The target was the addiction module toxin RelE from Alphaproteobacteria.

Target sequence: MRIAWSPSALRDFARIYDYISAFNPMAACEMAERLRDAADSLRDFPERGRPIAQGRRELPVIWPYVIRYRIKEATVQILRVRHGRQHPLS

Starting nanobody, numbered sequentially along the chain: QVQLVESGGGMVQPGGSLRLSCAASGFNFLFSLMSWVRRAPGKGPEWVSSINGLLGTTLYADSVKGRFTISRDNAKNTLYLQMNSLKPEDTALYYCAKPSFRGDEEFYDWGQGTQVTVSS

In silico complex, binder last:
Amino acid sequence: MRIAWSPSALRDFARIYDYISAFNPMAACEMAERLRDAADSLRDFPERGRPIAQGRRELPVIWPYVIRYRIKEATVQILRVRHGRQHPLS
Amino acid sequence: QVQLVESGGGMVQPGGSLRLSCAASGFNFLFSLMSWVRRAPGKGPEWVSSINGLLGTTLYADSVKGRFTISRDNAKNTLYLQMNSLKPEDTALYYCAKPSFRGDEEFYDWGQGTQVTVSS
Repeated sequence: MRIAWSPSALRDFARIYDYISAFNPMAACEMAERLRDAADSLRDFPERGRPIAQGRRELPVIWPYVIRYRIKEATVQILRVRHGRQHPLS
Repeated sequence: QVQLVESGGGMVQPGGSLRLSCAASGFNFLFSLMSWVRRAPGKGPEWVSSINGLLGTTLYADSVKGRFTISRDNAKNTLYLQMNSLKPEDTALYYCAKPSFRGDEEFYDWGQGTQVTVSS
């Protein structure tokens, strides 16, 4: 499977890196590497994230961050990197 | 402090080539999203291309796909834009840019720009 990062996901990635780096630059680098590695794992295991609405999936990386993506044809499309939320009924 | 210094602009004829450079300092270059943005006379900023070194991802505006190539040299903290098959429409001040965030607000750190002029 091919990995494609959307412009929105690249901006989310940049925002998260900037946020953590203001407090701890080494932790920011570690988080960025974890996000990259998690997204790259979807190349071989595209269905490992849990299904959510509208044919999308979410893959937890390290609390509270999740990767939101969808599988379309031979491509895993990374849509967003988000602060994860737990819903009791979702 | 973020510093970005563009160079390599000039005058070329249509069909010509130029390679822009951007010397970067004051931030972790590998982990940052780096962009080229251009401003043509009388127009607002237009995004051209982006690269993230850690992710290995490049993006291009449709208007430059196949003609421009973004690249980087991490050892030199330098961003490049190879521009081929230049057209008069490519005439602009070209900026190296890094998006930055303060809460929900997004802004760019910019260099001073380097002028590209394509005329016959």

All structures and effects described here were computed from predicted models of the interface, not measured.

The first design, p.Asn52Leu/p.Leu54Pro/p.Gly103Asp, was predicted to bind far worse than the starting nanobody. In the binder's CDR2, Leu54 had rested against target Ala32, Glu33 and Arg36, while Asn52 grazed target Phe13. Gly103, in CDR3, had just reached target Arg15. The variant could not be placed reliably on RelE. Proline may have distorted CDR2, but its effect could not be separated from the others.

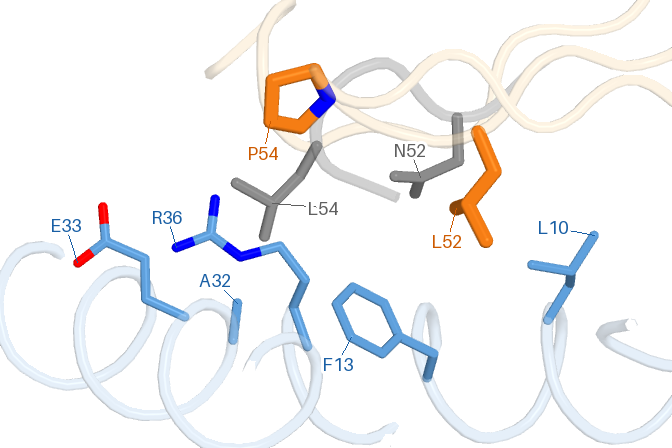
The p.Leu54Pro/p.Asn52Leu mutations are overlaid on the earlier pose, with old side chains in gray, new ones in orange, and target Leu10, Phe13, Ala32, Glu33 and Arg36 in blue. The close-ups each come from a single predicted structure, whose polar contacts are dashed; a bond that most other predictions lack is treated as absent in the text.

With p.Phe29Ile/p.Asn52Leu/p.Tyr108Ile, predicted affinity fell far below that of the start, and no dependable binding mode emerged. Neither Phe29 in CDR1 nor Tyr108 in CDR3 had made a consistent target contact, and Asn52 had only brushed target Phe13, so the old contacts did not explain the loss.

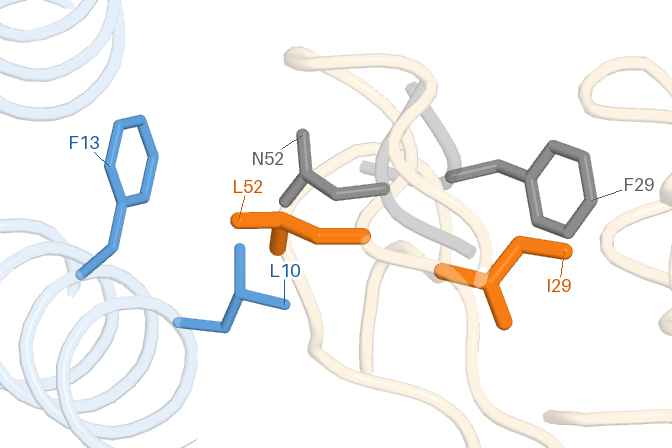
The p.Asn52Leu/p.Phe29Ile mutations are shown with target Leu10 and Phe13.

Changing CDR2 by p.Asn52Arg/p.Leu54Phe/p.Leu55Glu was expected to hurt badly. Binder Leu55 had lain against target Trp5, Phe13 and Arg36, next to the patch covered by Leu54. Bringing charges to this largely nonpolar surface was a plausible cause, although the variant's placement was too uncertain to show new contacts.

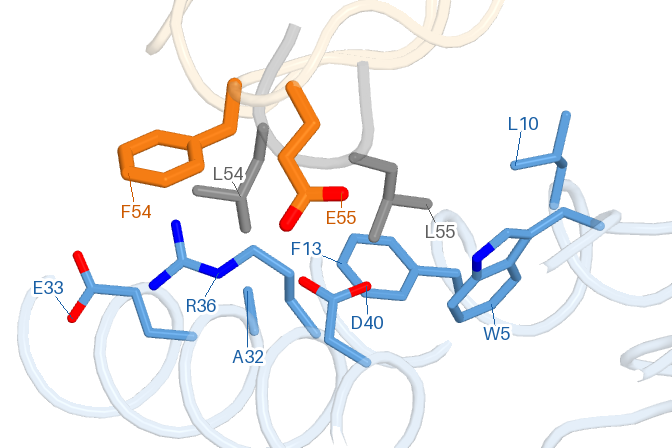
The p.Leu54Phe/p.Leu55Glu mutations are overlaid on the earlier pose near target Trp5, Phe13, Ala32 and Arg36.

The pair p.Phe29Leu/p.Asn52Leu was predicted to bind better than the start. Where the binder's polar Asn52 had skimmed target Phe13, Leu52 packed against both Leu10 and Phe13, while position 29 still had no lasting contact. Binder Leu33 also picked up target Arg11, and Phe31 let go of target Glu33. Added hydrophobic packing was the likeliest explanation, though Leu52 had not been enough in the earlier combinations. Both mutations were carried forward in the new best design so far.

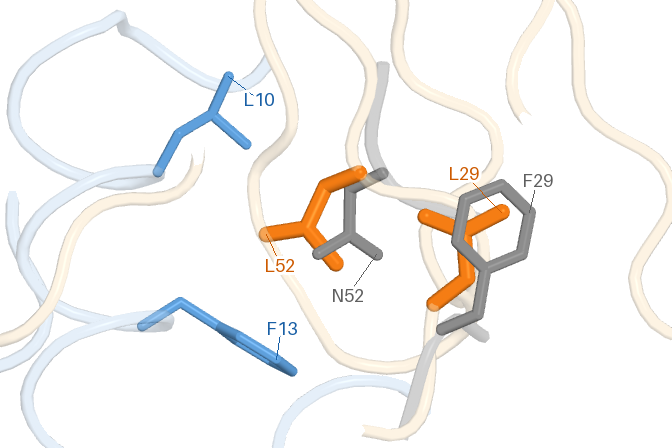
Target Leu10 and Phe13 are drawn with p.Asn52Leu/p.Phe29Leu.

On that background, p.Ser100Phe/p.Phe101Thr in CDR3 was predicted to be strongly deleterious. Phe101 had covered target Ala14, Arg15 and Asp18, with a backbone hydrogen bond to Asp18, whereas the small threonine hardly reached Arg15. Phe100 did not take over, and lacked even serine's marginal contact with Asp18. The nanobody shifted and its Leu59 left target Pro7, suggesting that the ring could not simply be moved one position along.

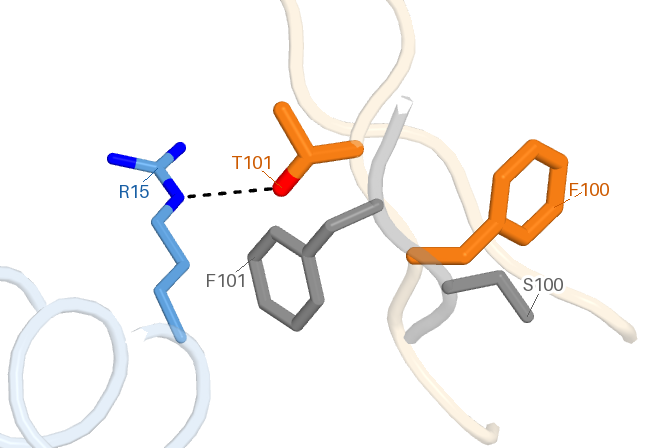
The p.Phe101Thr/p.Ser100Phe mutations appear beside target Arg15, with the old binder overlaid on the new pose.

The single CDR1 mutation p.Asn28Pro was expected to reduce affinity sharply. Neither residue held a consistent target contact, but the binder moved. Its Leu33 came off target Arg11, its Leu54 came off target Phe13, and the backbone hydrogen bond between Phe101 and target Asp18 disappeared. The effect was presumably indirect, through the shape of the loop in this particular background.

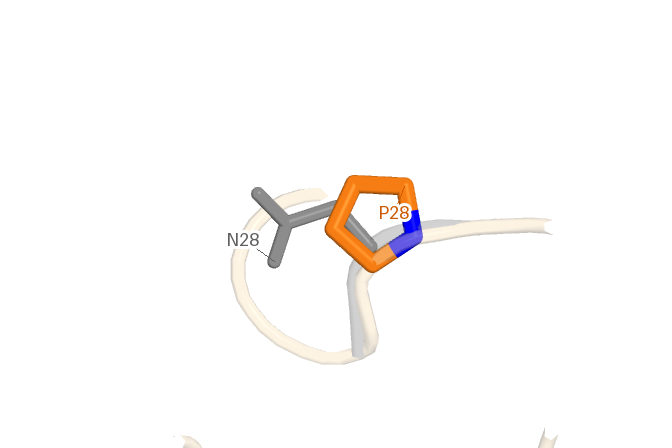
The p.Asn28Pro site is shown with the old binder overlaid on the new pose and no target residue near enough to draw.

With p.Pro99Asp in CDR3, predicted affinity rose. Proline had made no regular contact, and the aspartate only lightly touched target Arg11 and Asp18. Nearby, binder Phe101 traded its packing against Asp18 for packing against Arg11. A freer backbone, or a negative charge near the target's arginines, could have accounted for the gain. Asp99 was kept in the best design so far.

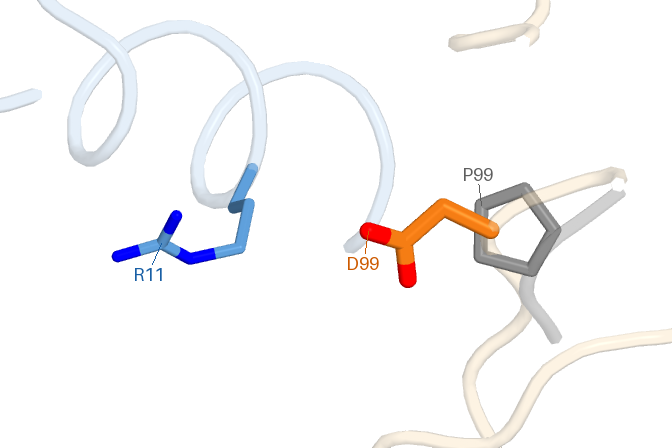
The p.Pro99Asp mutation is shown next to target Arg11.

Adding p.Asn28Pro/p.Gly56Asp/p.Asp104Gly was expected to enhance affinity. Binder Asn28 had by now come within reach of target Tyr17, and Pro28 settled against it, as proline often does with aromatic rings. Position 56 in CDR2 stayed out of contact, and Gly104 in CDR3 gave up a faint contact with target Arg15. Elsewhere in CDR3, Asp99 formed a salt bridge to Arg15, Glu106 packed against the same arginine, and Phe101 moved from target Arg11 and Ala14 to Tyr19. Since Pro28 alone had been predicted to hurt earlier, its effect seemed to depend on the surrounding sequence, and no single mutation could be credited. All three were carried forward in the best design so far.

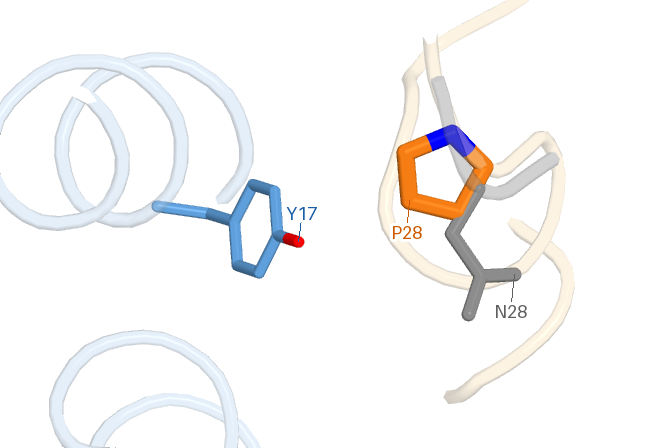
The p.Asn28Pro mutation is drawn with target Tyr17.

Predicted affinity dropped steeply with p.Phe31His/p.Leu55Asp/p.Leu59Phe. Binder Phe31 had covered target Tyr17, Cys29 and Ala32, Leu55 had sat against target Trp5, Phe13 and Arg36, and Leu59 had met target Leu10. No trustworthy complex was obtained. Aspartate among aromatic rings was a reasonable suspect, echoing the earlier glutamate at 55, but neither was tested alone.

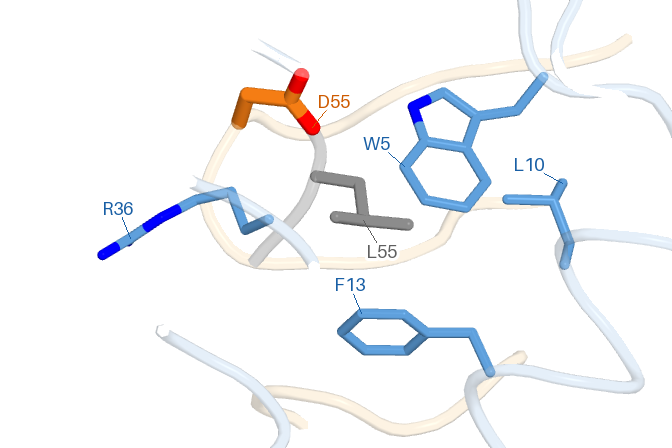
The p.Leu55Asp mutation is overlaid on the earlier pose among target Trp5, Leu10, Phe13 and Arg36.

A design carrying only p.Lys98His was predicted to bind worse. At the base of CDR3, Lys98 had formed a salt bridge with target Asp18, which the shorter, mostly neutral histidine did not maintain. The binder's Asp99 bridge to target Arg15 went too, as did the packing of Pro28 on target Tyr17 and Phe101 on target Tyr19. The lysine thus appeared to supply a useful charge pair and perhaps to steady its surroundings.

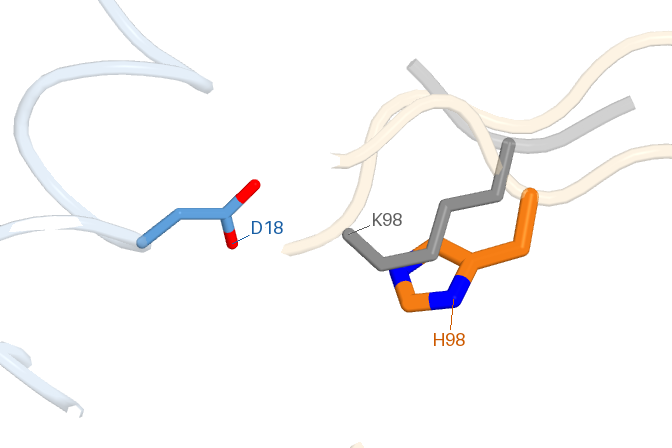
Target Asp18 is shown with p.Lys98His.

In CDR2, p.Leu52Pro was predicted to be severely deleterious. Proline kept the contact with target Leu10 but lost Phe13, while binder Leu54 and Thr57 came away from target Arg36 and Leu10, respectively. Neither asparagine nor proline had spanned Leu10 and Phe13, which argued for leucine's combination of length and hydrophobicity. Proline may also have strained the loop.

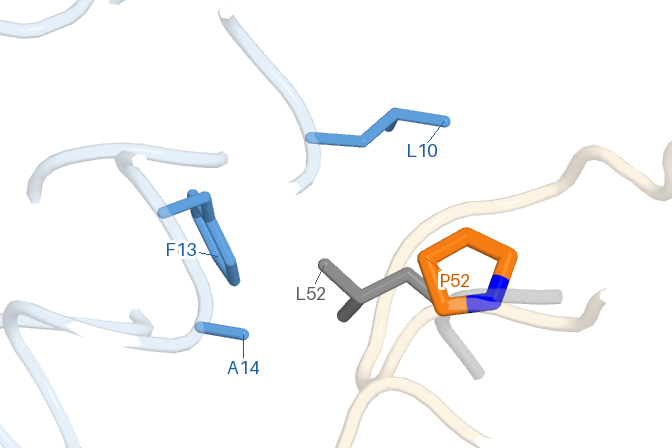
The p.Leu52Pro mutation is shown against target Leu10, Phe13 and Ala14.

The design p.Phe31Tyr/p.Lys98Tyr was predicted to bind much worse than the best design so far. Binder Tyr31 retained the packing on target Tyr17, Cys29 and Ala32 and added a hydrogen bond to Glu33. Tyr98 replaced the salt bridge to target Asp18 with a hydrogen bond. The same Pro28, Asp99 and Phe101 contacts vanished as with His98, so the new hydrogen bonds apparently did not repay what was lost.

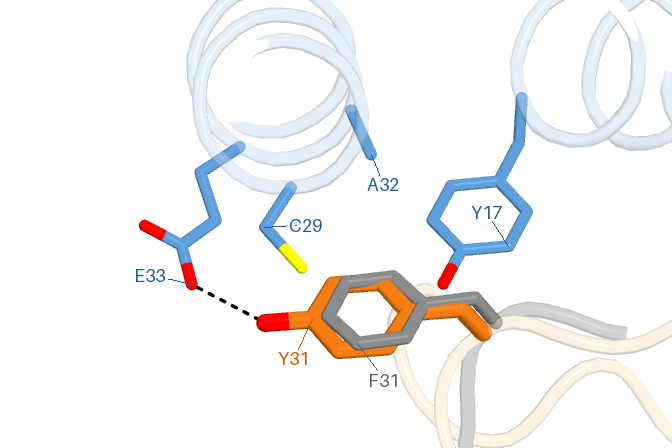
The p.Phe31Tyr mutation is drawn with target Tyr17, Cys29, Ala32 and Glu33.

For p.Phe31Trp/p.Leu59Ile, predicted affinity fell. Both binder residues kept their old partners and gained others, with Trp31 reaching target Glu33 and Ile59 reaching target Pro7. Binder Pro28, however, lost target Tyr17. The bulky indole may have displaced it, and in any case broader contact did not translate into a better prediction.

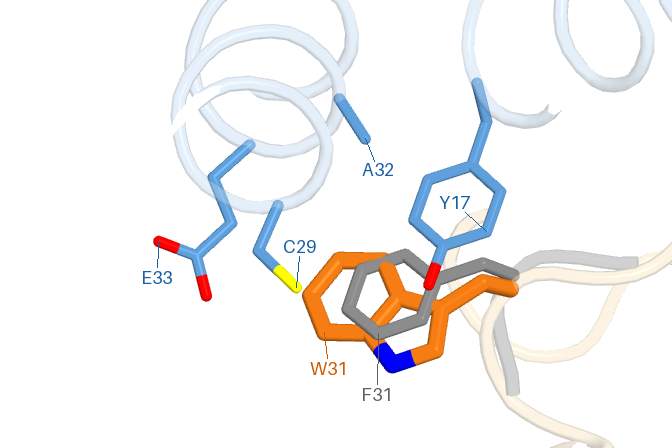
Target Tyr17, Cys29, Ala32 and Glu33 are shown around p.Phe31Trp.

The CDR3 combination p.Lys98Tyr/p.Phe101Gln/p.Glu106Tyr was expected to reduce affinity greatly. Tyr98 again offered target Asp18 a hydrogen bond in place of a salt bridge. Gln101 kept the backbone bond to Asp18 and hydrogen-bonded to target Arg15, but lacked the ring's packing on Arg15 and Tyr19. Tyr106 still lay against Arg15 without glutamate's charge pairing. Neutral polar contacts seemed a poor exchange for salt bridges and aromatic packing.

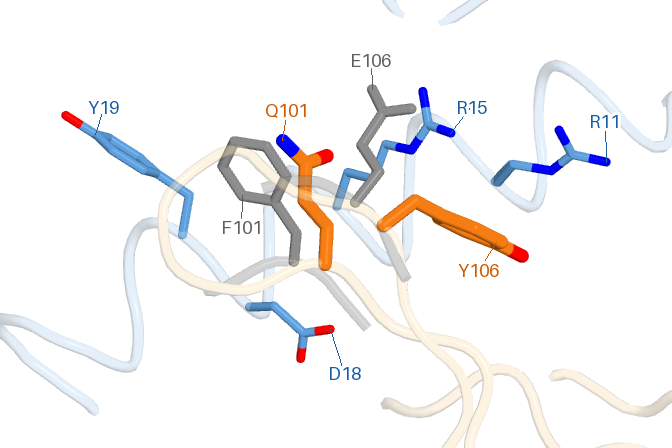
The p.Phe101Gln/p.Glu106Tyr mutations appear with target Arg11, Arg15, Asp18 and Tyr19.

The CDR1 mutation p.Leu33Val brought a large fall in predicted affinity. Leucine had lain across target Leu10 and Arg11, whereas valine met Leu10 and Ala14, and the bridge between binder Asp99 and target Arg15 broke. Both side chains are hydrophobic, so reach and shape probably mattered here.

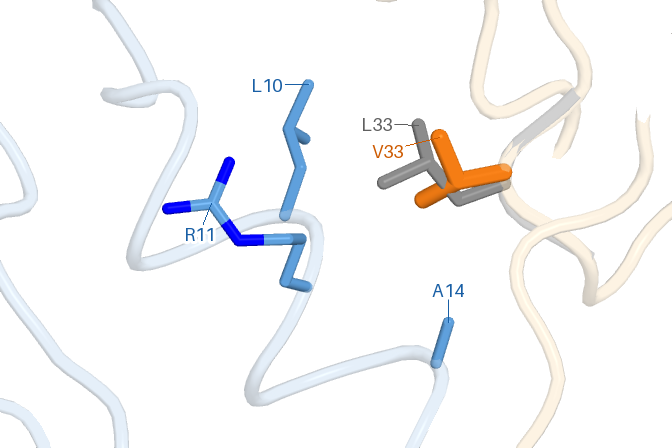
The p.Leu33Val mutation is shown beside target Leu10, Arg11 and Ala14.

The p.Pro28Leu mutation was predicted to be roughly neutral. Proline's packing on target Tyr17 gave way to glancing contacts with Tyr17 and Cys29, suggesting that this binder position did not strictly need the ring. The best design so far kept Pro28.

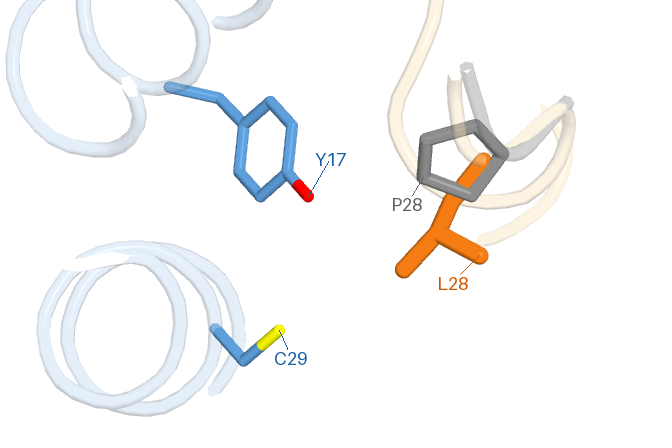
Target Tyr17 and Cys29 are drawn with p.Pro28Leu.

Together, p.Leu33Trp/p.Thr57Ile/p.Phe101Ile were expected to hurt substantially. Binder Trp33 held target Leu10 but not Arg11. In CDR2, Ile57 added target Trp5 to threonine's contact with Leu10, while Leu59 lost Leu10. Ile101 kept target Arg15 but gave up Tyr19 and the backbone hydrogen bond to Asp18. The losses at 33 and 101 fitted the earlier designs, although their shares could not be separated.

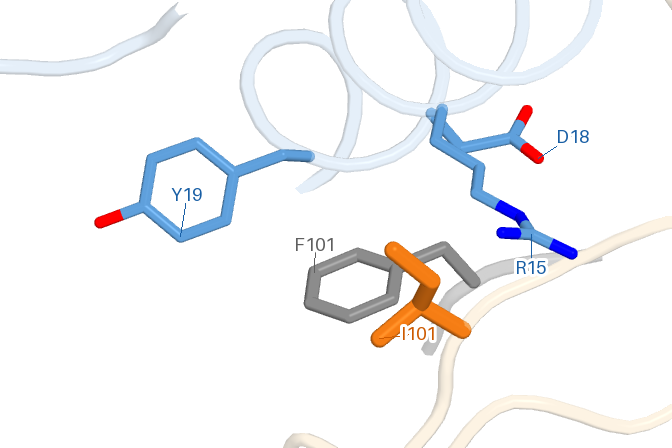
The p.Phe101Ile mutation is shown with target Arg15, Asp18 and Tyr19.

The design p.Phe31Met/p.Leu54Gln/p.Ser100Lys was predicted to bind far worse. Binder Met31 retained only target Tyr17, and Gln54 only target Phe13, so their packing on Cys29, Ala32 and Arg36 was gone. Lys100, like serine, scarcely met target Asp18. The binder's Lys98 and Asp99 salt bridges and the Pro28 packing also disappeared, consistent with a general loosening of the interface.

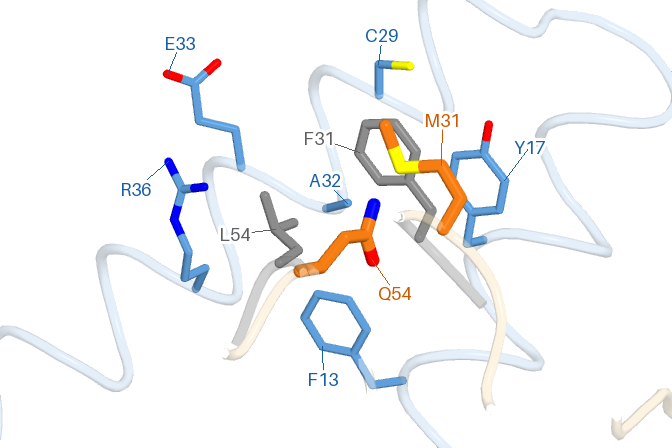
The p.Leu54Gln/p.Phe31Met mutations appear with target Phe13, Tyr17, Cys29, Ala32 and Arg36.

The best design overall carried p.Asn28Pro/p.Phe29Leu/p.Asn52Leu/p.Gly56Asp/p.Pro99Asp/p.Asp104Gly. It was predicted to bind far better than the starting nanobody, with a confidently modelled interface.

Final sequence: QVQLVESGGGMVQPGGSLRLSCAASGFPLLFSLMSWVRRAPGKGPEWVSSILGLLDTTLYADSVKGRFTISRDNAKNTLYLQMNSLKPEDTALYYCAKDSFRGGEEFYDWGQGTQVTVSS

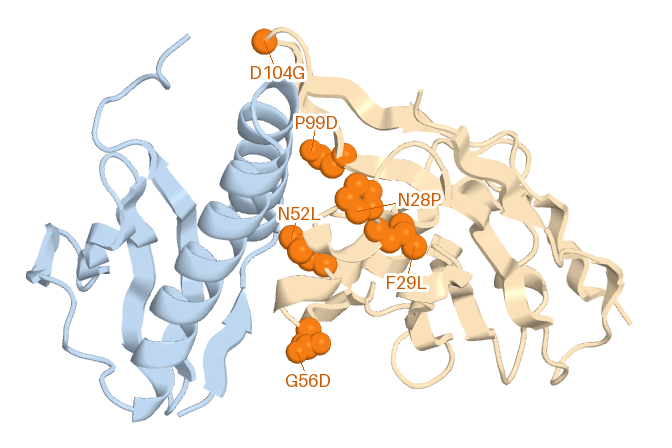
The whole final complex is shown with RelE in pale blue, the nanobody in pale orange and the side chains that differ from the start as orange spheres.

Against RelE, the predictions favored a binder with closely fitted hydrophobic side chains in CDR1 and CDR2. Leucines at binder positions 33, 52, 54, 55 and 59, together with Thr57, covered the target surface around Trp5, Leu10, Phe13 and Arg36, with single mutations supporting leucine most directly at 33 and 52. Binder Phe31 lay on target Tyr17, Cys29 and Ala32, and no design that replaced it did as well. Nearby position 28 accepted proline or leucine in the final background.

In CDR3, the predictions favored complementary charges around an aromatic ring. Lys98 paired with target Asp18, Asp99 and Glu106 paired with target Arg15, and Phe101 packed against target Arg15 and Tyr19 while making a backbone hydrogen bond to Asp18. The clearest things to avoid were proline at 52, a shorter side chain at 33 and loss of the positive charge at 98. Combined mutations also argued, less directly, against acidic residues at 55, proline or glutamine at 54 and removing the ring at 101. Extra bulk or new hydrogen bonds were not expected to help when they came at the cost of existing packing or salt bridges.